Biochemist: The target is tubulin-specific chaperone A from Ditylum brightwellii.

Target sequence: MLGILANYLSLISRTLFSRRLAKEAGYYEKEVKENEGKLAKMKADGRDPYDIKKFEEVLGESYMMVPDSKARLKKALEDLSLFLKNNSNVLDPESESMSEAKSIVATHSENDKETNDVDETKLDDLEEGEDF

Starting minibinder: DDDDDDDDDDEEEFRKLIKRAPEEFKELEKNDGSDYIKEAMELLEDFAKEYDSMSFEEQMEKFMKLMDEINELDKSQ

Predicted starting complex, target first:
């Protein structure tokens, strides 16, 4: 009784957590793309080199957020997958909560190609955006 | 899911979950009254005391761990 309720609430909360982190990772990737476009426009417009350099520093900070957010998402999805595996016998396999949990795990399993092994030695340079 | 969805929908869903959880555990307490269910309620109350001092991500992580702790209480019965 208590364990059934706790597992149900855990399923919902783990799914929400993974969904939130997926949106966050997507947000940072989008921010990088937008800032790359803004930087390119600044260069094409011939803006002051000092302003361009300052914006390159902003872009560098945005690049740092992407691998961190993807690493947190990867861990959350691994935890959710393990939770589903270990508790499938007490969870309703046809509930909307189960369907959403399976969907988010399946949708983000392709993220294994990410650059989440970016070491600290790469943080000084901008990463190529197309690798994301 | 589209990037254009705002984050407050997830936060609202989590707040609803947090508000619902104590009510559902109280229903179990009415039906069972066991000491381990009362212990689970104390854990929920302690979480509620700390809630406002945590970021949203910390709140979610702590709640997930809390559910694991409560599940372990149930298994120890």

Structural biologist: All the structures and binding effects we discuss are computed by a prediction model, not measured at the bench.

Biochemist: What happens when the binder has glutamate in place of Asp6 and Asp7, leucine in place of Glu24 and valine in place of Leu28?

Structural biologist: Predicted affinity is about the same, so the starting design stays the template, the basis for further replacements. In the binder's first helix, Glu6 leans on target Lys23, but Glu7 loses a backbone hydrogen bond to target Arg20. Leu24 touches target Leu5, as the glutamate does. The shorter Val28 keeps target Met1 and gives up Leu2 and Leu5. Gains and losses may cancel.

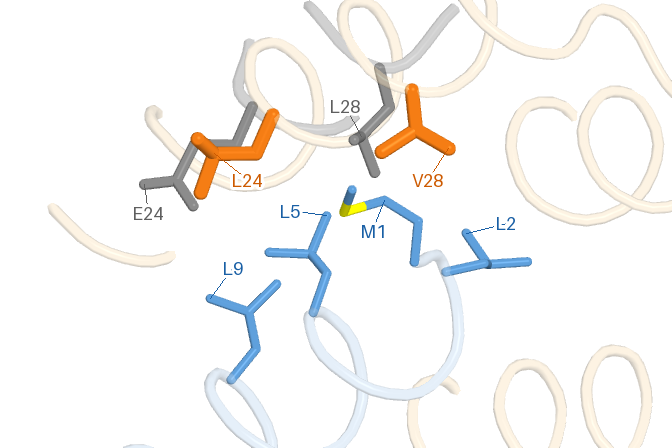
Valine in place of Leu28 and leucine in place of Glu24 near target Met1, Leu2, Leu5 and Leu9, with old side chains gray, new ones orange and target residues blue. These views use one predicted model apiece and draw its polar contacts as dashes; the discussion ignores those that don't recur across predictions.

Biochemist: And leucine in place of Asp7, with glutamate in place of Asp68?

Structural biologist: Again, predicted affinity holds level. Leu7 keeps the backbone hydrogen bond to target Arg20 and also rests against that residue. In the third helix, Glu68 preserves the salt bridge to target Arg14, so either acid seems to serve.

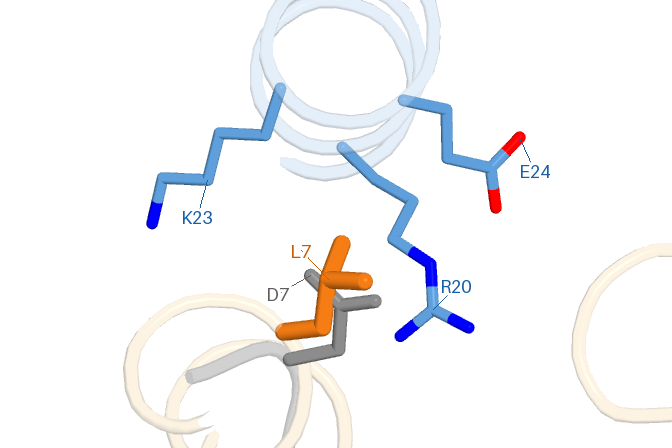
Leucine in place of Asp7, with target Arg20, Lys23 and Glu24.

Biochemist: What about phenylalanine in place of Asp3 and methionine in place of Phe25?

Structural biologist: The pair is expected neither to help nor to hurt. Neither residue at position 3 finds a stable contact. Met25 still covers target Leu2 and Leu5 and misses the ring's contact with Leu9, apparently at little cost.

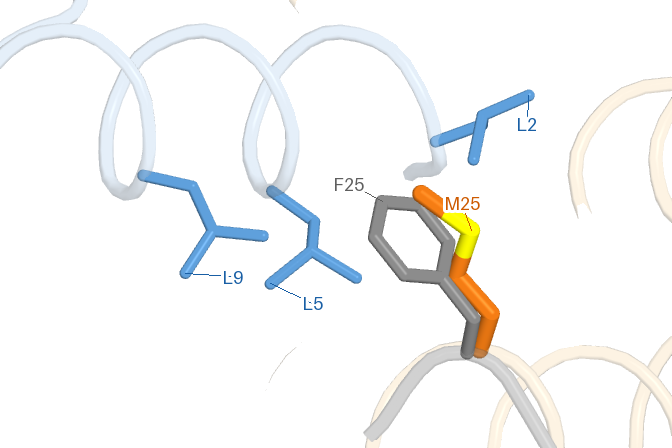
Methionine in place of Phe25, with target Leu2, Leu5 and Leu9.

Biochemist: Suppose the binder has phenylalanine in place of Arg20 and glutamine in place of Glu24.

Structural biologist: There is no real change in predicted affinity. The binder's arginine only grazes target Tyr8, Leu9 and Ile12, whereas Phe20 settles on Leu9, a natural hydrophobic partner. Gln24 retains target Leu5. The added contact brings no evident gain here.

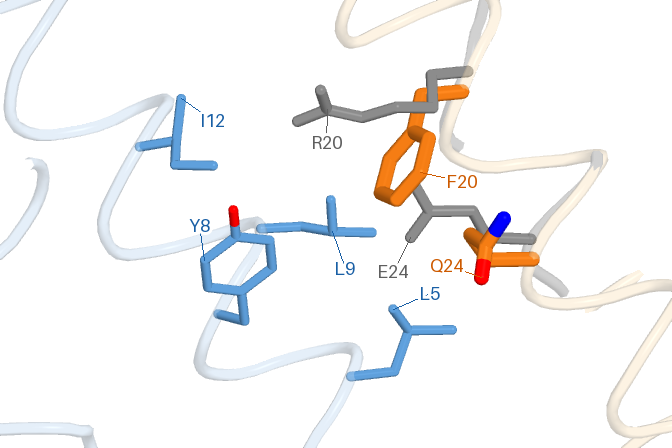
Phenylalanine in place of Arg20 and glutamine in place of Glu24, with target Leu5, Tyr8, Leu9 and Ile12.

Biochemist: How about phenylalanine in place of Asp3 and Arg20, leucine in place of Asp7 and isoleucine in place of Met64?

Structural biologist: Predicted affinity rises, and this mutant becomes the template. Phe3 now meets target Tyr27, Leu7 lies along target Arg20, and Phe20 covers target Leu9. In the third helix, Ile64 keeps methionine's contacts with target Ser13, Arg14 and Phe17. Binder Glu11 also gains a salt bridge to target Arg20. Only Ile64 has not appeared before, but the benefit could come from the combination.

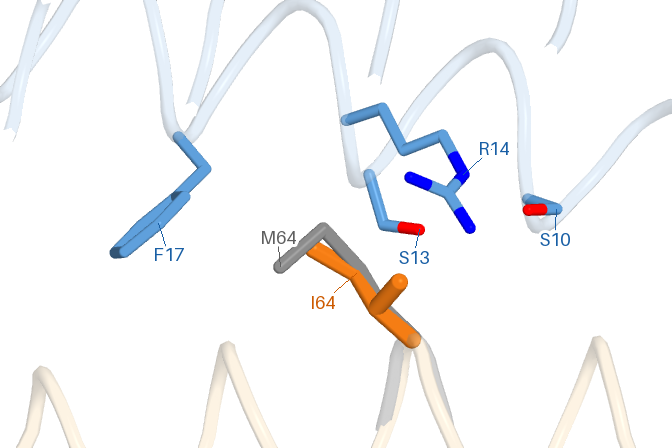
Isoleucine in place of Met64, with target Ser10, Ser13, Arg14 and Phe17.

Biochemist: What do tyrosine in place of Phe56 and tryptophan in place of Ile64 do?

Structural biologist: They are expected to hurt badly. Tyr56 stays against target Arg20, and Trp64 adds target Ser10 to isoleucine's partners. However, binder Phe63 loses target Ser13, and the Glu11 salt bridge disappears. The bulky indole may disturb how the helices sit together, though the tyrosine could contribute.

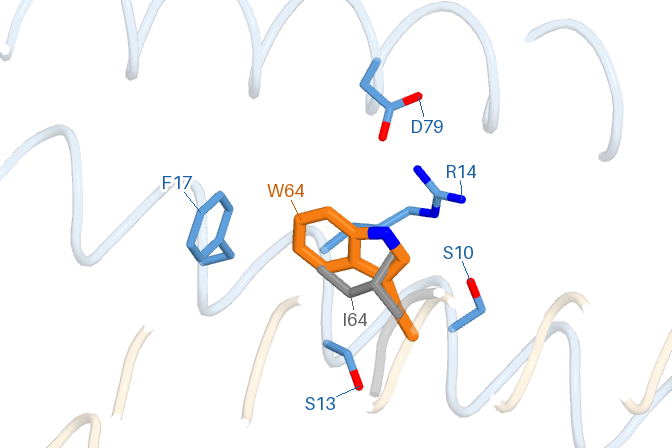
Tryptophan in place of Ile64, with target Ser10, Ser13, Arg14, Phe17 and Asp79.

Biochemist: And isoleucine in place of Phe3, threonine in place of Phe56 and lysine in place of Met60?

Structural biologist: Predicted affinity falls sharply, and the binder cannot be placed reliably, so its new contacts are unknown. In the template, Phe3 touches target Tyr27, Phe56 target Arg20, and Met60 target Leu16 and Phe17. Putting lysine's charge on that greasy patch, close to target arginines, is plausibly costly, as is losing the rings.

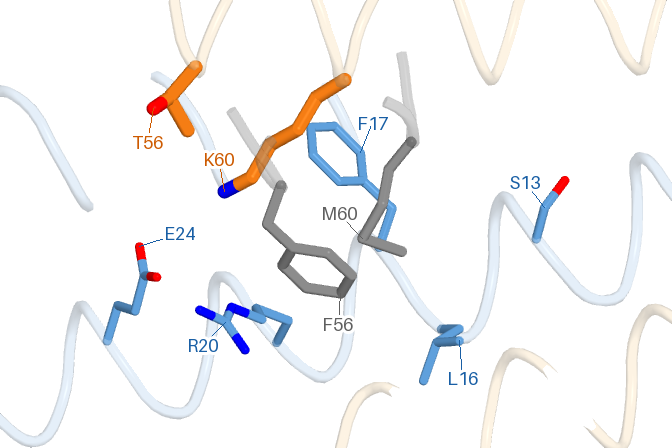
Lysine in place of Met60 and threonine in place of Phe56, laid onto the template's pose, with target Ser13, Leu16, Phe17, Arg20 and Glu24.

Biochemist: Take lysine in place of Glu11, phenylalanine in place of Leu28, leucine in place of Ile37 and valine in place of Ile64.

Structural biologist: That mutant's predicted affinity is far lower. Lys11 cannot pair with target Arg20, Phe28 keeps target Leu5 but loses Met1 and Leu2, and the smaller Val64 no longer reaches target Phe17. Leu37, in the second helix, gains target Leu2, but binder Ala40 and Asp74 lose it. Any of these losses could matter.

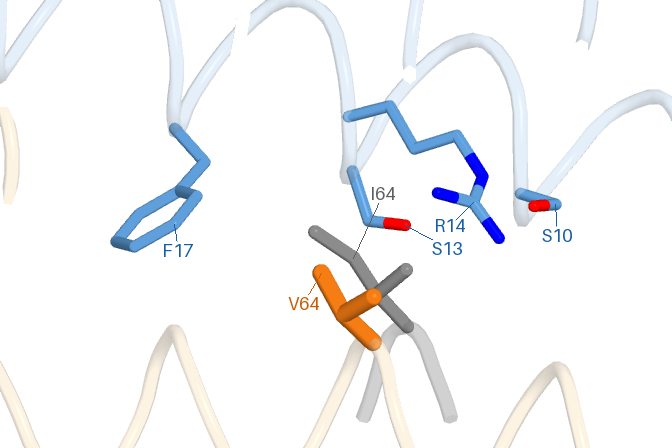
Valine in place of Ile64, with target Ser10, Ser13, Arg14 and Phe17.

Biochemist: What comes of serine in place of Asp6 and asparagine in place of Glu57?

Structural biologist: They are expected to help, and both enter the template. Asp6 hardly reaches target Lys23, while Ser6 hydrogen-bonds to it. Glu57 forms a salt bridge with target Arg72 but sits near the like-charged target Glu24. Neutral Asn57 instead hydrogen-bonds to that glutamate and to target Arg20. Relieving repulsion may outweigh the lost bridge, though the serine could share the credit.

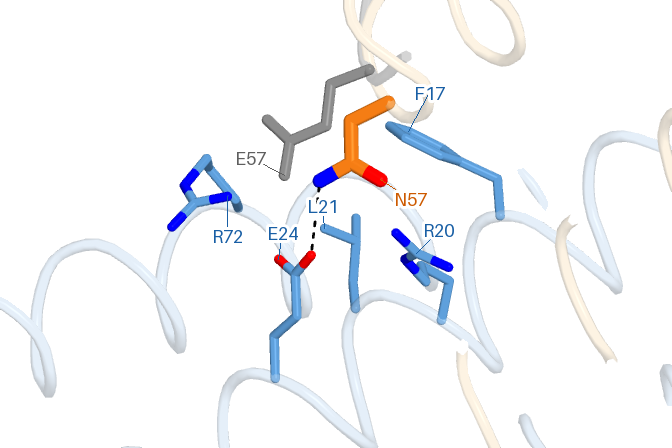
Asparagine in place of Glu57, with target Phe17, Arg20, Leu21, Glu24 and Arg72.

Biochemist: Now lysine in place of Asp1, tyrosine in place of Phe63, phenylalanine in place of Met67 and serine in place of Asn71?

Structural biologist: Predicted affinity falls. Position 1 stays out of contact and position 71 remains marginal. Phe67 adds target Ala6 to methionine's Leu9 and Ser10, but Tyr63 slips from target Ser13, and binder Asp74 loses its hydrogen bond to the target Gly3 backbone. Larger side chains may fit poorly against these small target residues.

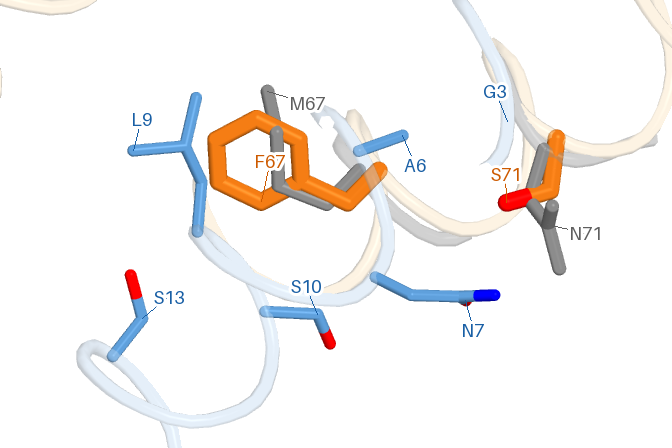
Phenylalanine in place of Met67 and serine in place of Asn71, with target Gly3, Ala6, Asn7, Leu9, Ser10 and Ser13.

Biochemist: What about lysine in place of Glu50 and isoleucine in place of Met60?

Structural biologist: Predicted affinity is essentially unchanged. Position 50 makes no lasting target contact with either charge. Ile60 keeps target Leu16 and Phe17 and adds Ser13, suggesting that this patch accepts another hydrophobic residue of similar size.

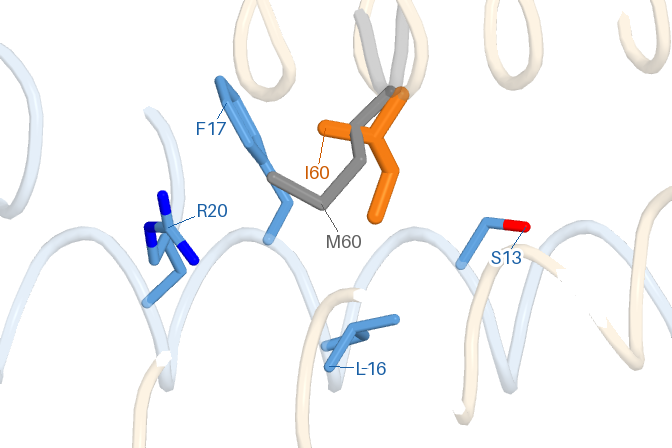
Isoleucine in place of Met60, with target Ser13, Leu16, Phe17 and Arg20.

Biochemist: And valine in place of Asp2, glutamine in place of Glu11, tryptophan in place of Leu17 and tyrosine in place of Met67?

Structural biologist: Expect these to hurt severely; no trustworthy binding arrangement emerges. In the template, Leu17 fits against target Ile12 and Ser13, and Met67 against target Leu9 and Ser10, so large rings may crowd both sites. Gln11 also lacks the charge for a salt bridge to target Arg20. Asp2 has no regular partner to lose.

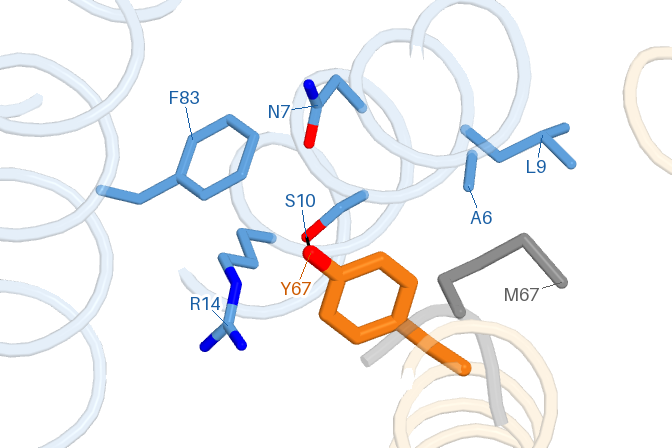
Tyrosine in place of Met67, with target Ala6, Asn7, Leu9, Ser10, Arg14 and Phe83.

Biochemist: Consider glutamine in place of Leu7, alanine in place of Glu11, isoleucine in place of Ala21 and leucine in place of Ile37.

Structural biologist: Predicted affinity is lower. Gln7 and Ala11 largely release target Arg20, and binder Ser6 loses target Lys23. Binder Asp8 picks up salt bridges to both, while Ile21 gains target Leu9 and Leu37 gains target Leu2. Those additions apparently do not offset the disturbance early in the first helix.

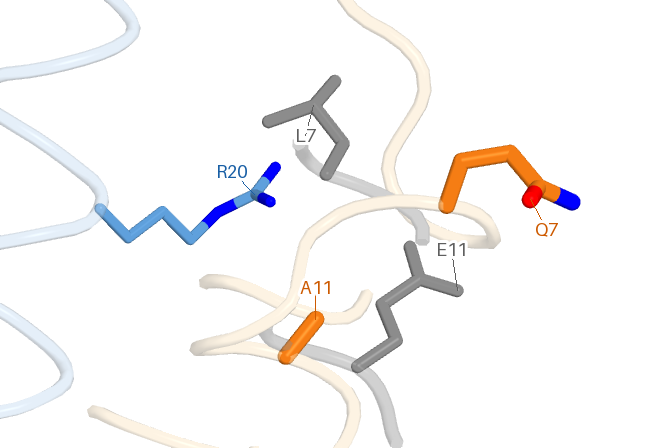
Glutamine in place of Leu7 and alanine in place of Glu11, with target Arg20 and the old binder laid onto the new pose.

Biochemist: What happens with leucine in place of Phe14, methionine in place of Phe25 and alanine in place of Asp74?

Structural biologist: Predicted affinity is higher, making this the new template. Yet each replacement trims contacts: Leu14 only brushes target Leu16, Met25 drops target Leu9, and Ala74 keeps target Leu2 but loses the hydrogen bond to Gly3. Elsewhere, binder Asp10 gains a salt bridge to target Arg20, Phe56 reaches target Leu16, and Met60 reaches target Ser13. Smaller side chains may let the helices seat better, but that is an inference.

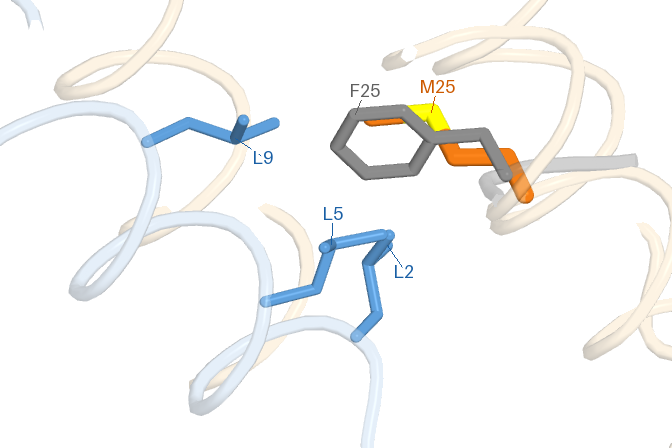
Methionine in place of Phe25, with target Leu2, Leu5 and Leu9.

Biochemist: And methionine in place of Leu28, with glutamine in place of Asp32?

Structural biologist: They leave predicted affinity about where it is. Flexible Met28 covers target Met1, Leu2 and Leu5 just as leucine does. Gln32 only skims target Met1, from a position otherwise out of contact.

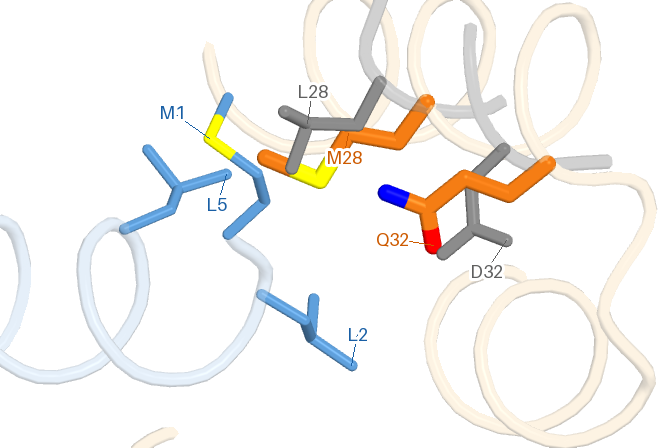
Methionine in place of Leu28 and glutamine in place of Asp32, with target Met1, Leu2 and Leu5.

Biochemist: How do aspartate in place of Glu13 and phenylalanine in place of Leu28 fare?

Structural biologist: They are expected to hurt. Asp13 retains target Leu16 and the salt bridge to Arg19. Phe28 loses target Leu2, as does binder Ala40, and binder Met25 loses target Leu5. Similar Leu2 losses are tolerated in the Val28 mutant, so the ring's bulk may be the trouble, although the shorter acid is not ruled out.

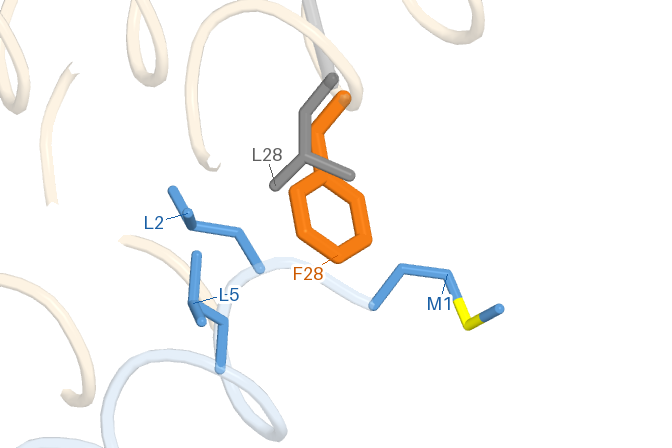
Phenylalanine in place of Leu28, with target Met1, Leu2 and Leu5.

Biochemist: What about isoleucine in place of both Glu24 and Phe63?

Structural biologist: Predicted affinity falls. Ile24 touches target Leu5, like the other residues tried there. Ile63 scarcely reaches target Ser13, which binder Leu17 also loses, and binder Phe20 leaves target Leu9. As with Tyr63, weaker cover of Ser13 accompanies the decline, hinting that phenylalanine's shape matters.

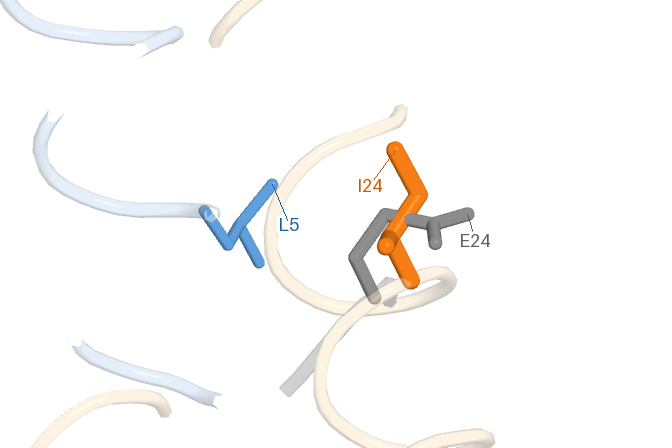
Isoleucine in place of Glu24, with target Leu5.

Biochemist: Suppose we have alanine in place of Leu17, tryptophan in place of Phe20 and leucine in place of Phe56.

Structural biologist: This gives lower predicted affinity. Trp20 spreads over target Leu5, Tyr8 and Leu9, but little Ala17 gives up target Ile12 and Ser13. Leu56 keeps target Arg20 and loses Leu16. The Ser6 hydrogen bond to target Lys23 and the Asp10 bridge to target Arg20 also go. A bigger ring at the edge seems not to repay thinner packing in the middle.

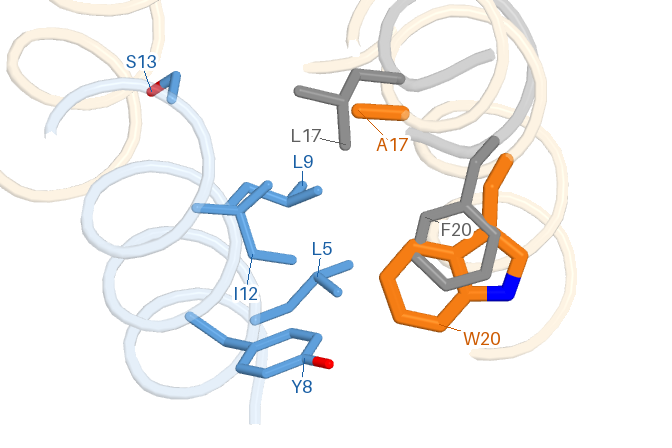
Tryptophan in place of Phe20 and alanine in place of Leu17, with target Leu5, Tyr8, Leu9, Ile12 and Ser13.

Biochemist: And glutamate in place of Leu7, valine in place of Ala40 and Asn71, and aspartate in place of Glu61?

Structural biologist: Predicted affinity falls steeply. Glu7 lets go of target Arg20, and the shorter Asp61 loses target Phe17. Val40 keeps target Leu2 and Val71 gains target Ala6 and Asn7, but binder Ala74 loses Leu2 and Asp10 its Arg20 bridge. Glu7 is tolerated in an earlier mutant, so it may not explain this alone.

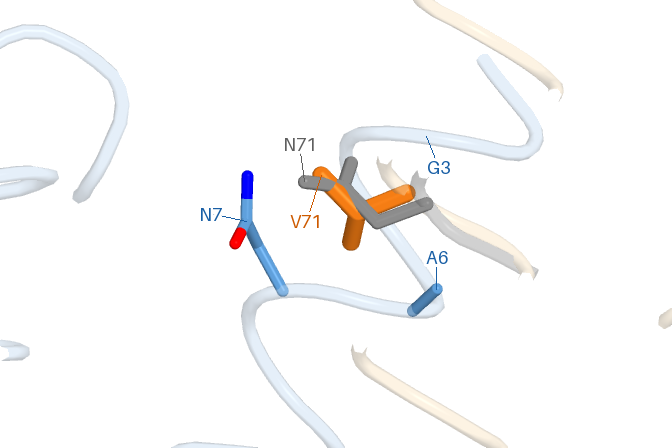
Valine in place of Asn71, with target Gly3, Ala6 and Asn7.

Biochemist: Which design comes out best overall?

Structural biologist: The template that acquires Leu14, Met25 and Ala74, on top of Phe3, Ser6, Leu7, Phe20, Asn57 and Ile64. Its predicted affinity is far higher than the starting design's, and its interface is modelled with confidence.

Final sequence: DDFDDSLDDDEEELRKLIKFAPEEMKELEKNDGSDYIKEAMELLEDFAKEYDSMSFNEQMEKFIKLMDEINELAKSQ

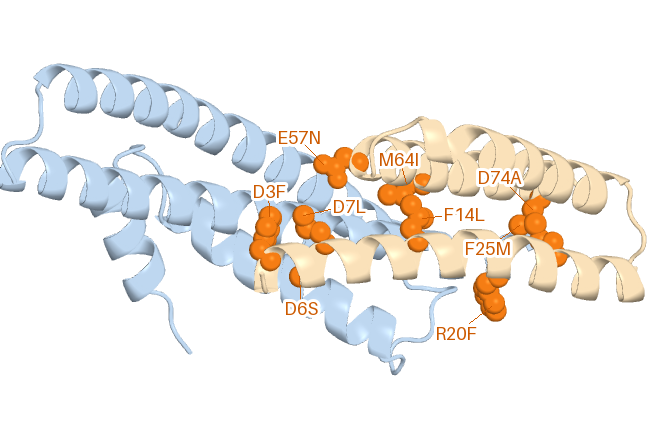
The whole final complex, with the target pale blue, the binder pale orange and side chains that differ from the start as orange spheres.

Biochemist: So what does this target want from a binder?

Structural biologist: The predictions favor hydrophobic side chains of fitting size along the target's N-terminal helical face, mostly from the binder's first and third helices. Binder Met25, Leu28, Tyr36, Ala40, Ile70 and Ala74 surround target Leu2. Binder Leu17, Phe20, Phe56, Met60, Phe63, Ile64 and Met67 cover the target from Leu9 to Arg20. Methionine also suits position 28, and isoleucine position 60.

Around that core, they favor acids facing the target's basic residues: binder Asp10 and Glu13 near Arg19, Arg20 and Lys23, and either acid at 68 for Arg14. Binder Phe3 and Leu7 supply nonpolar contact with target Tyr27 and Arg20, Ser6 hydrogen-bonds to target Lys23, and neutral Asn57 suits target Glu24.

Since replacements come in groups, the warnings are tentative. The predictions argue against large rings at binder positions 17, 28, 64 and 67, shrinking Leu17 or Ile64, charging position 60, and replacing Glu11, Phe56 or Phe63. Extra contact from one bulky side chain often comes with lost contacts elsewhere, so they favor residues that fit without displacing their neighbours.